User: How does the starting design sit on its target, a bacterial tRNA (guanine-N(1)-)-methyltransferase?

Target: MTIDVLTLFPEMIEQALSHSIPARAQKAGLVDIRAHQLRSWAIDRHGTVDDTPYGGGPGMVMRVDVAHAALSAIDHTHRAHRIMLSPDGDQLDQGLVKELSQKKKLILLCGRYEGFDARIEKYIDQKVSIGPYVLSGGELPALVIIDALTRLIPGVLGNQESLKDETFEDNLSDYPQFTRPEKYRGMTVPEVLLSGHHAEITKWRRSQRQEI

Starting minibinder: GSEESVEFAREKLKEKRREIREALRDVKEAIRRGASGEEIRRLTREYKLKIEMYKGFYKFYEELKRDVEAQ

The two are predicted to dock like this:
Amino acid sequence: MTIDVLTLFPEMIEQALSHSIPARAQKAGLVDIRAHQLRSWAIDRHGTVDDTPYGGGPGMVMRVDVAHAALSAIDHTHRAHRIMLSPDGDQLDQGLVKELSQKKKLILLCGRYEGFDARIEKYIDQKVSIGPYVLSGGELPALVIIDALTRLIPGVLGNQESLKDETFEDNLSDYPQFTRPEKYRGMTVPEVLLSGHHAEITKWRRSQRQEI
Amino acid sequence: GSEESVEFAREKLKEKRREIREALRDVKEAIRRGASGEEIRRLTREYKLKIEMYKGFYKFYEELKRDVEAQ
């Protein structure tokens, strides 16, 4: 699997991926993750990537020609699934993560400022959101996608971490967890969890999951 | 796109051709010094990636040039 990240801040991507499960996956050759500097595709001497919005308004908008040049350079035959990170995109859940994990090539386009010129939508396949809130850029959403995907790659996690994990696959929350001490300030661990009766534990845990 | 943008994109293509030649030289040099198979494969992948990125940017440049000439 190959993941190409188009960003003004490749160092944010590289540093976040240097010390975690994604780093182990990359060292094992299970995923190839590359960050590309969007400014490298500016088509003027000043390295211009943004400009003021037509129609007025606050802030700056990332130029379509820079983003299109970058997409053309790294994916000229359009073999990758091209994702733009945007709060109005398809909301990331475990089902979408699973879908994306089956792609051979992904591109994650990260915006800054007020986002991209809307004409870039002609050149992308999907918008993805990590939630209905505005962030300073697409880099953190891109890292969320990468982290969630790499956990699904066979051989990245150990067998006990290998998943059939049912959390978020059936629209239910995780169940509550307890560890030592058994009693804390008058609060006790649910007796079923102390019983060693695994069928009842499983039943109790399912009863605690809430619809999300 | 302006004629200035076309000219600058053409200069970037020249720069990218130089980068391809340097990447190939790096592969050949690693082979000569007996580098590990892993290092040679990594350098070869970088070389091939630069070729693909050049092809993609060349296509963008040709479209830009055509659009400017149509003005």

Reply: Every structure and outcome here comes from computation, with no affinity measured. The binder uses two helices. From the first, F8 rests on the target's I43, D44 and R45, while K12 hydrogen bonds to the backbone of target S40 and A42. From the second, M53, F57 and F60 cover the target's W41, H68, A69, A73 and I74, and K55 meets target H76. Binder L49 lies against target R34, which also has the like charge of the binder's own R45 nearby.

User: What does A to Y at position 9 of the binder do?

Reply: It is predicted to boost binding. A9, on the first helix, has no steady target contact. The longer tyrosine packs against target I43 and hydrogen bonds to the backbone of W41, although binder K55 loses its packing on target H76. Reaching unused surface probably accounts for the gain, and Y9 joins the best design so far.

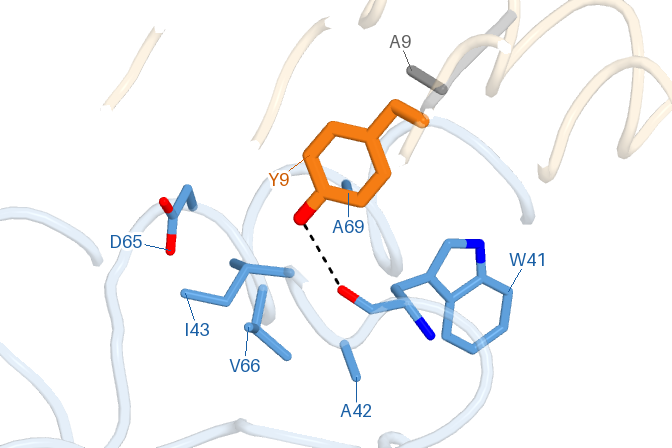
A to Y at position 9 near target W41, A42 and I43, with the old side chain gray, the new one orange and target residues blue. Throughout, dashed lines are the polar contacts of just the one model drawn; the text goes by what most predictions agree on, which may be fewer bonds.

User: And S to F at position 5, one turn earlier?

Reply: That ranks worse, so S5 stays. The serine only grazes target I43, while phenylalanine packs against it. Binder F57 also picks up target A73, but Y9 loses its own packing on I43. The two rings may be competing for one hydrophobic side chain.

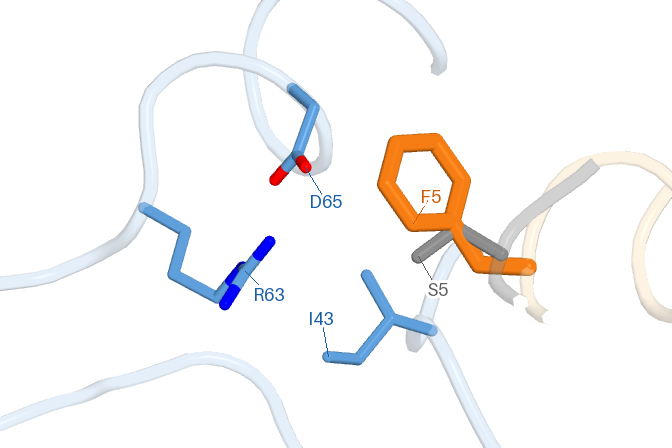
S to F at position 5, with target I43, R63 and D65.

User: On the second helix, how does F to W at position 60 fare?

Reply: The ranking is about the same. F60 lies on target H68, A69 and S72 at this point. Tryptophan keeps these, extends to D65 and adds a hydrogen bond to H68. The extra contacts bring no clear predicted benefit, and the best design so far retains F60.

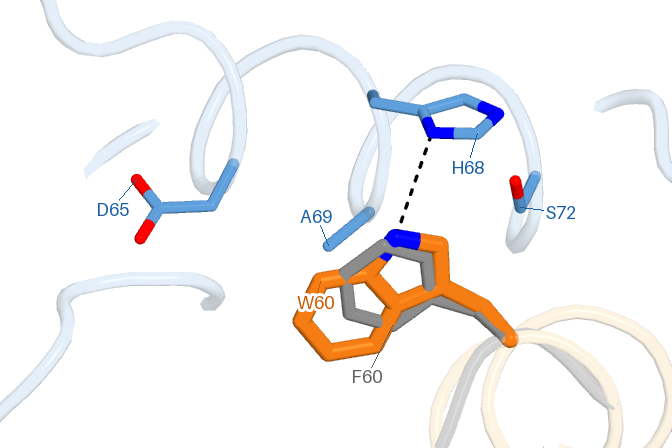
F to W at position 60, with target D65, H68, A69 and S72.

User: Suppose a step combines L to D at position 49, E to Y at position 52 and F to W at position 60.

Reply: Together they give a predicted gain, and all three are carried forward. On the second helix, D49 replaces leucine's packing on target R34 with a salt bridge. E52 only brushes target A73 and H76, whereas Y52 packs on D75 and H76, with a backbone hydrogen bond to H76 and another hydrogen bond to T77. W60 repeats its contacts from the previous step. Since it made little difference alone, the new charge pair or the tyrosine is the likelier source, but this step cannot separate them.

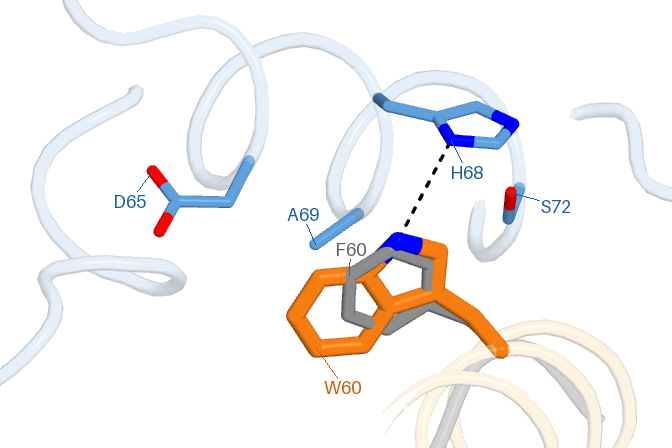
F to W at position 60, one of this step's mutations, with target D65, H68, A69 and S72.

User: What about Y to W at position 9, R to L at position 45 and F to L at position 57?

Reply: The modelled interaction gets weaker, and none is kept. W9 packs on target W41 but gives up tyrosine's hydrogen bond there and its packing on A42 and I43. Binder position 45 has no steady contact with either side chain. L57 only skims target W41, A69, S72 and A73, where F57 packs on W41. Binder Y52 gains a hydrogen bond to the backbone of target T77. Poorer packing at 9 or 57 is a plausible cause, though no single mutation can be blamed.

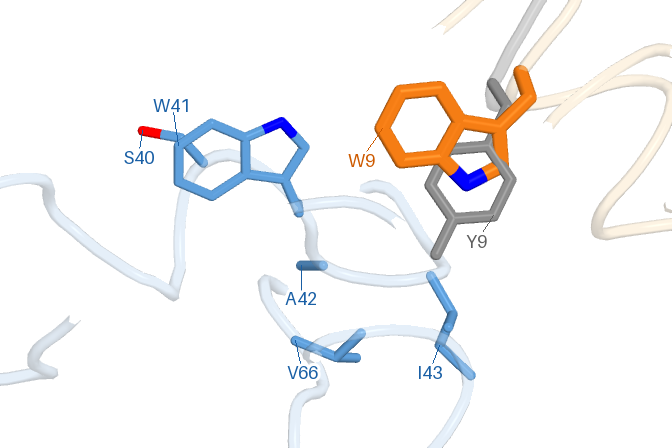
Y to W at position 9, one of this step's mutations, with target S40, W41, A42, I43 and V66.

User: How about M to L at position 53?

Reply: This is computed to be highly unfavorable, so M53 remains. From the second helix, methionine nestles against target W41, A73 and I74. With leucine, the prediction finds no reliable placement for the binder, leaving no new contacts to compare. Perhaps this hydrophobic spot needs a slender, flexible chain and cannot accommodate a branched one.

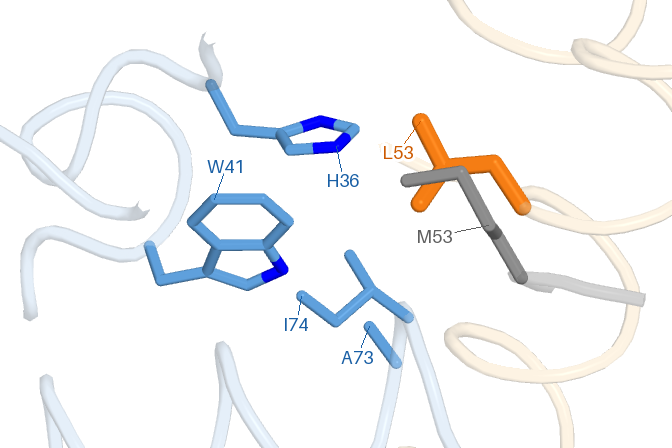
M to L at position 53, with target H36, W41, A73 and I74.

User: Back on the first helix, what happens with F to V at position 8?

Reply: It ranks far worse and is dropped. Valine touches the same target residues as phenylalanine, I43, D44 and R45, so the contacts alone don't explain the loss. A broad ring may cover that loop more fully, and valine is also less comfortable in a helix.

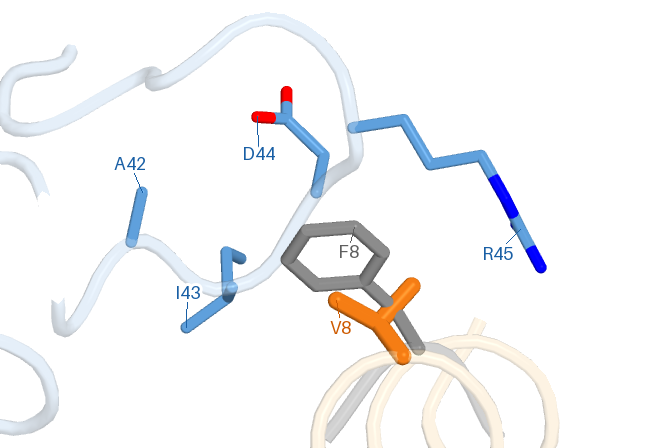
F to V at position 8, with target A42, I43, D44 and R45.

User: What comes of reversing a charge, with K to E at position 55?

Reply: That is predicted to diminish binding, and K55 stays. This second-helix lysine now only grazes target H76, while glutamate packs against it. Binder Y9 and Y52 also gain hydrogen bonds to the backbone of target A42 and T77, respectively. None of this accounts for the decline. One possibility is that a negative charge sits poorly near target D75.

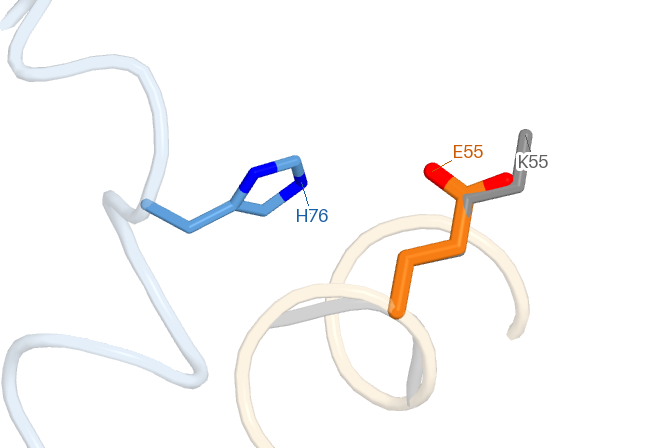
K to E at position 55, with target H76.

User: And Y to L at position 52?

Reply: The result is a predicted loss, so Y52 is retained. Leucine makes only glancing contact with target A73 and H76, giving up tyrosine's packing on D75 and H76 and its hydrogen bonds to H76 and T77. Binder F57 gains packing on target A73. This isolates a contribution from Y52, and suggests that the polar loop suits a long ring with a hydroxyl better than a purely hydrophobic side chain.

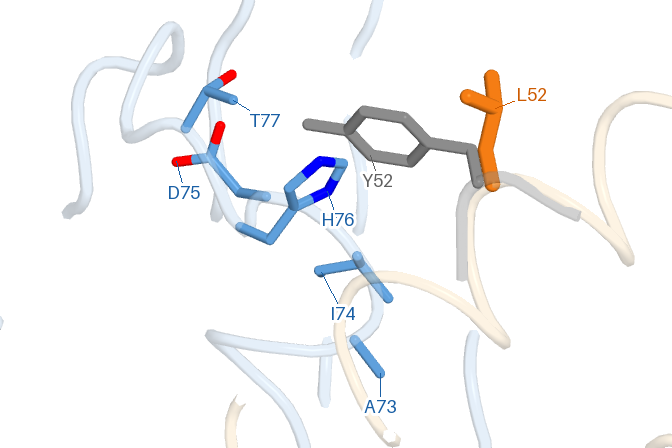
Y to L at position 52, with target A73, I74, D75, H76 and T77.

User: What does F to R at position 57 do?

Reply: It is computed to be unfavorable, and F57 stays. Arginine still packs on target W41 and adds hydrogen bonds to S40, including its backbone. Binder G56 gains a backbone hydrogen bond to target S72, but Y9 loses its packing on target A42 and I43. The new polar contacts may not repay that disruption, or the cost of placing a charge beside a hydrophobic patch.

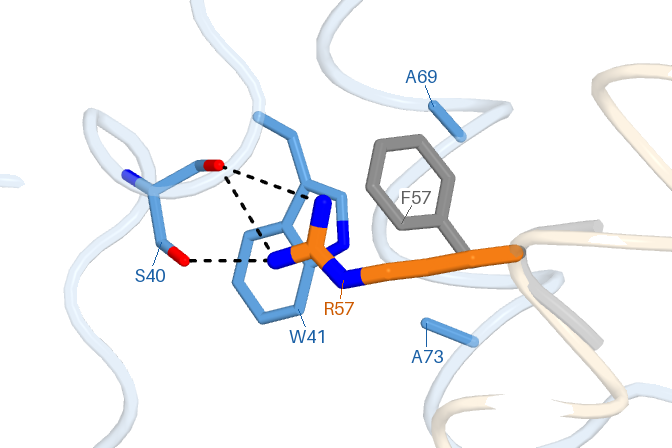
F to R at position 57, with target S40, W41, A69 and A73.

User: Further along that helix, how does L to F at position 64 fare?

Reply: The modelled interaction gets stronger, and F64 enters the best design so far. L64 has no steady target contact, and phenylalanine only brushes target D65. Elsewhere, binder S5, Y9 and Y52 gain hydrogen bonds to the backbone of target I43, A42 and T77, respectively. The benefit may be indirect, through a small shift in how the helices sit, though the last two bonds also appear with E55, which ranks worse.

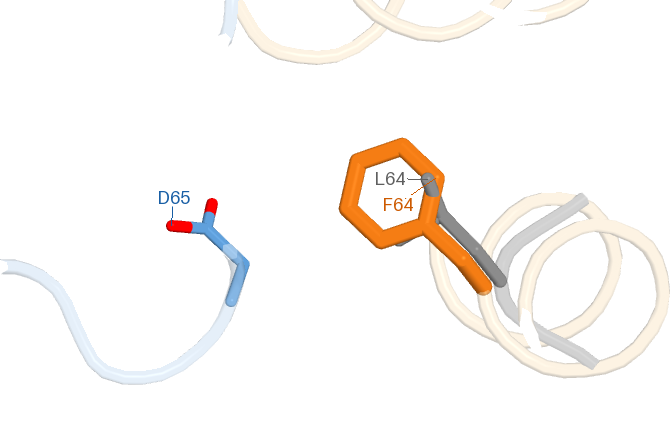
L to F at position 64, with target D65.

User: What about F to M at position 8?

Reply: That brings a large predicted loss and is not kept. Methionine holds on to target I43 and D44 but no longer packs on target R45. Across the interface, binder Y52 loses backbone hydrogen bonds with target H76 and T77. Taken with valine, this suggests that hydrophobicity alone is not enough here, and that the ring's shape matters.

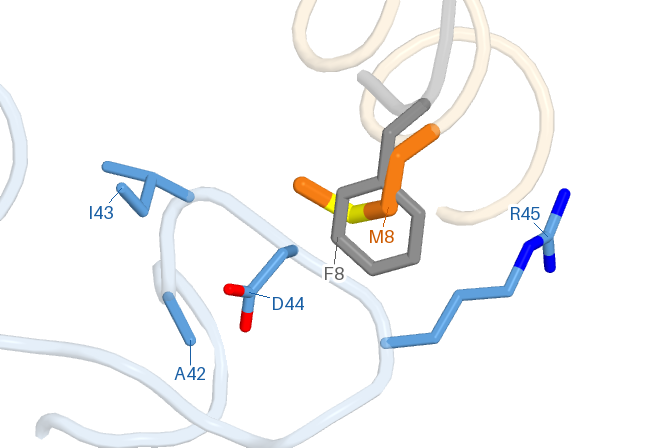
F to M at position 8, with target A42, I43, D44 and R45.

User: And Y to R at position 9?

Reply: The modelled interaction gets much weaker, so Y9 stays. Arginine scarcely reaches target I43, and loses tyrosine's packing and its hydrogen bonds to the backbone of W41 and A42. Binder S5 and F8 lose contacts with target I43, as does binder K12 with target S40. Binder E11 forms a salt bridge with target R45 and binder M53 meets target H36, but binder D49 comes near the like charge of target D32. A charged side chain here seems to unseat the first helix.

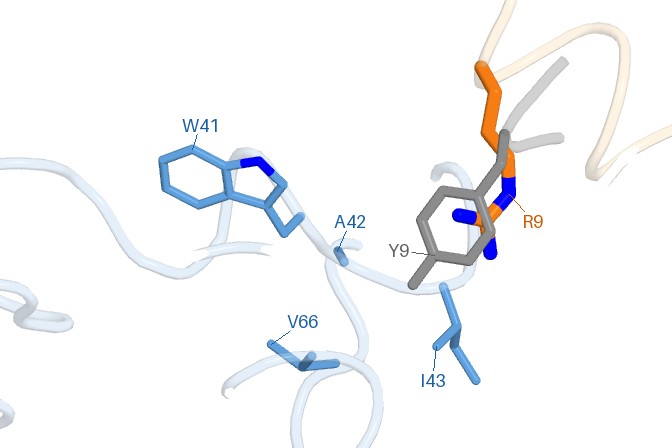
Y to R at position 9, with target W41, A42, I43 and V66.

User: What if arginine goes next door, with F to R at position 8?

Reply: It ranks far worse, and F8 remains. Of the three target residues under the ring, arginine keeps only I43. Binder S5 and Y9 lose their hydrogen bonds to the target backbone, while binder F57 gains packing on target A69. Repulsion from target R45 could contribute, but the uncharged replacements also fare badly, so the missing ring is the simpler explanation.

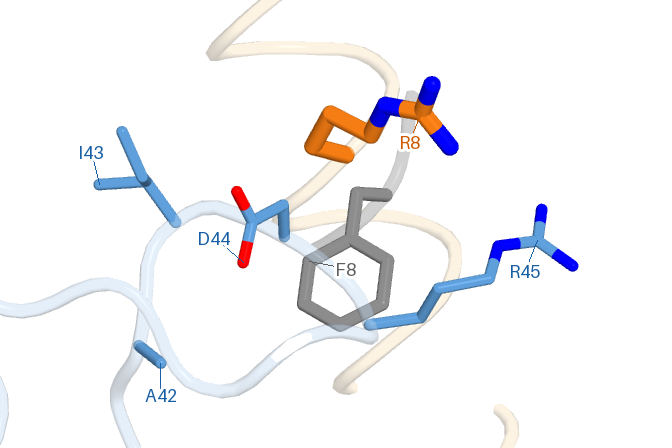
F to R at position 8, with target A42, I43, D44 and R45.

User: How does Y to I at position 9 compare?

Reply: The predicted binding is essentially unchanged, and Y9 is kept. Isoleucine packs on target I43 without tyrosine's hydrogen bonds or its packing on A42. Meanwhile binder S5 packs on target I43, and binder K12 and G56 gain backbone hydrogen bonds with target A42 and S72, respectively. Hydrophobic contact with I43 may be what counts most, since tyrosine and isoleucine provide it while alanine and arginine do not.

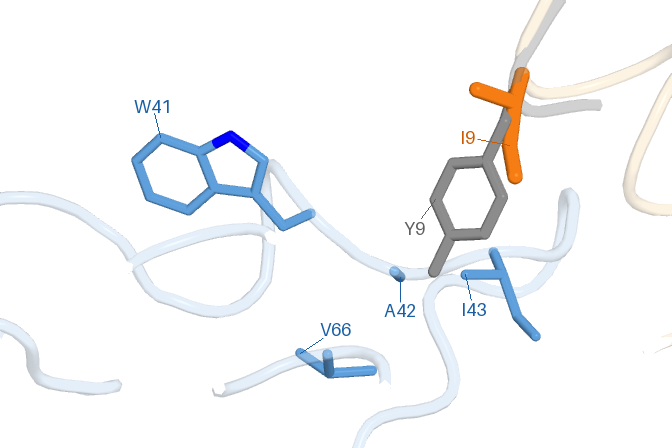
Y to I at position 9, with target W41, A42, I43 and V66.

User: Which design is best overall?

Reply: The one carrying Y9, D49, Y52, W60 and F64. It ranks far better than the start, and its interface is predicted with confidence.

Final design: GSEESVEFYREKLKEKRREIREALRDVKEAIRRGASGEEIRRLTREYKDKIYMYKGFYKWYEEFKRDVEAQ

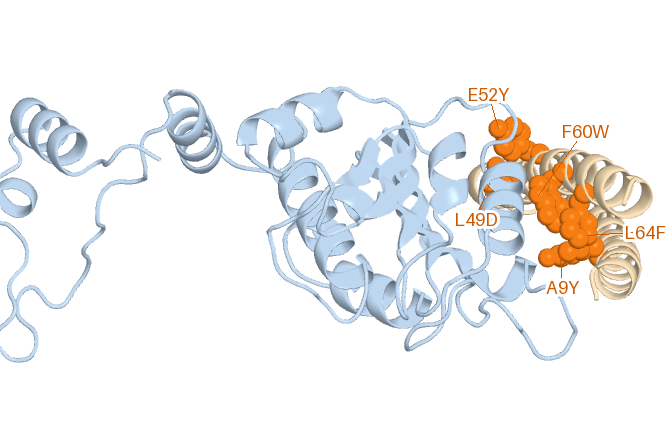
The final complex, with the target pale blue, the binder pale orange and the side chains that differ from the start as orange spheres.

User: So what does this target want from a binder?

Reply: The predictions favor two well-fitted anchors: F8 across the target's I43 to R45 loop, and M53 against its W41, A73 and I74. Around them, they favor tyrosine or isoleucine at binder position 9 to cover target I43, phenylalanine at 57 on target W41, and tyrosine at 52 along the target loop from D75 to T77. Phenylalanine at 64 helps, perhaps indirectly, and either phenylalanine or tryptophan serves at 60. Binder D49 complements the charge of target R34, though its separate contribution is unknown.

They disfavor valine, methionine or arginine at binder position 8, leucine at 52 or 53, arginine at 9 or 57, phenylalanine at 5 and glutamate at 55. Added contacts alone are a poor guide, especially when they come at the cost of packing on target I43.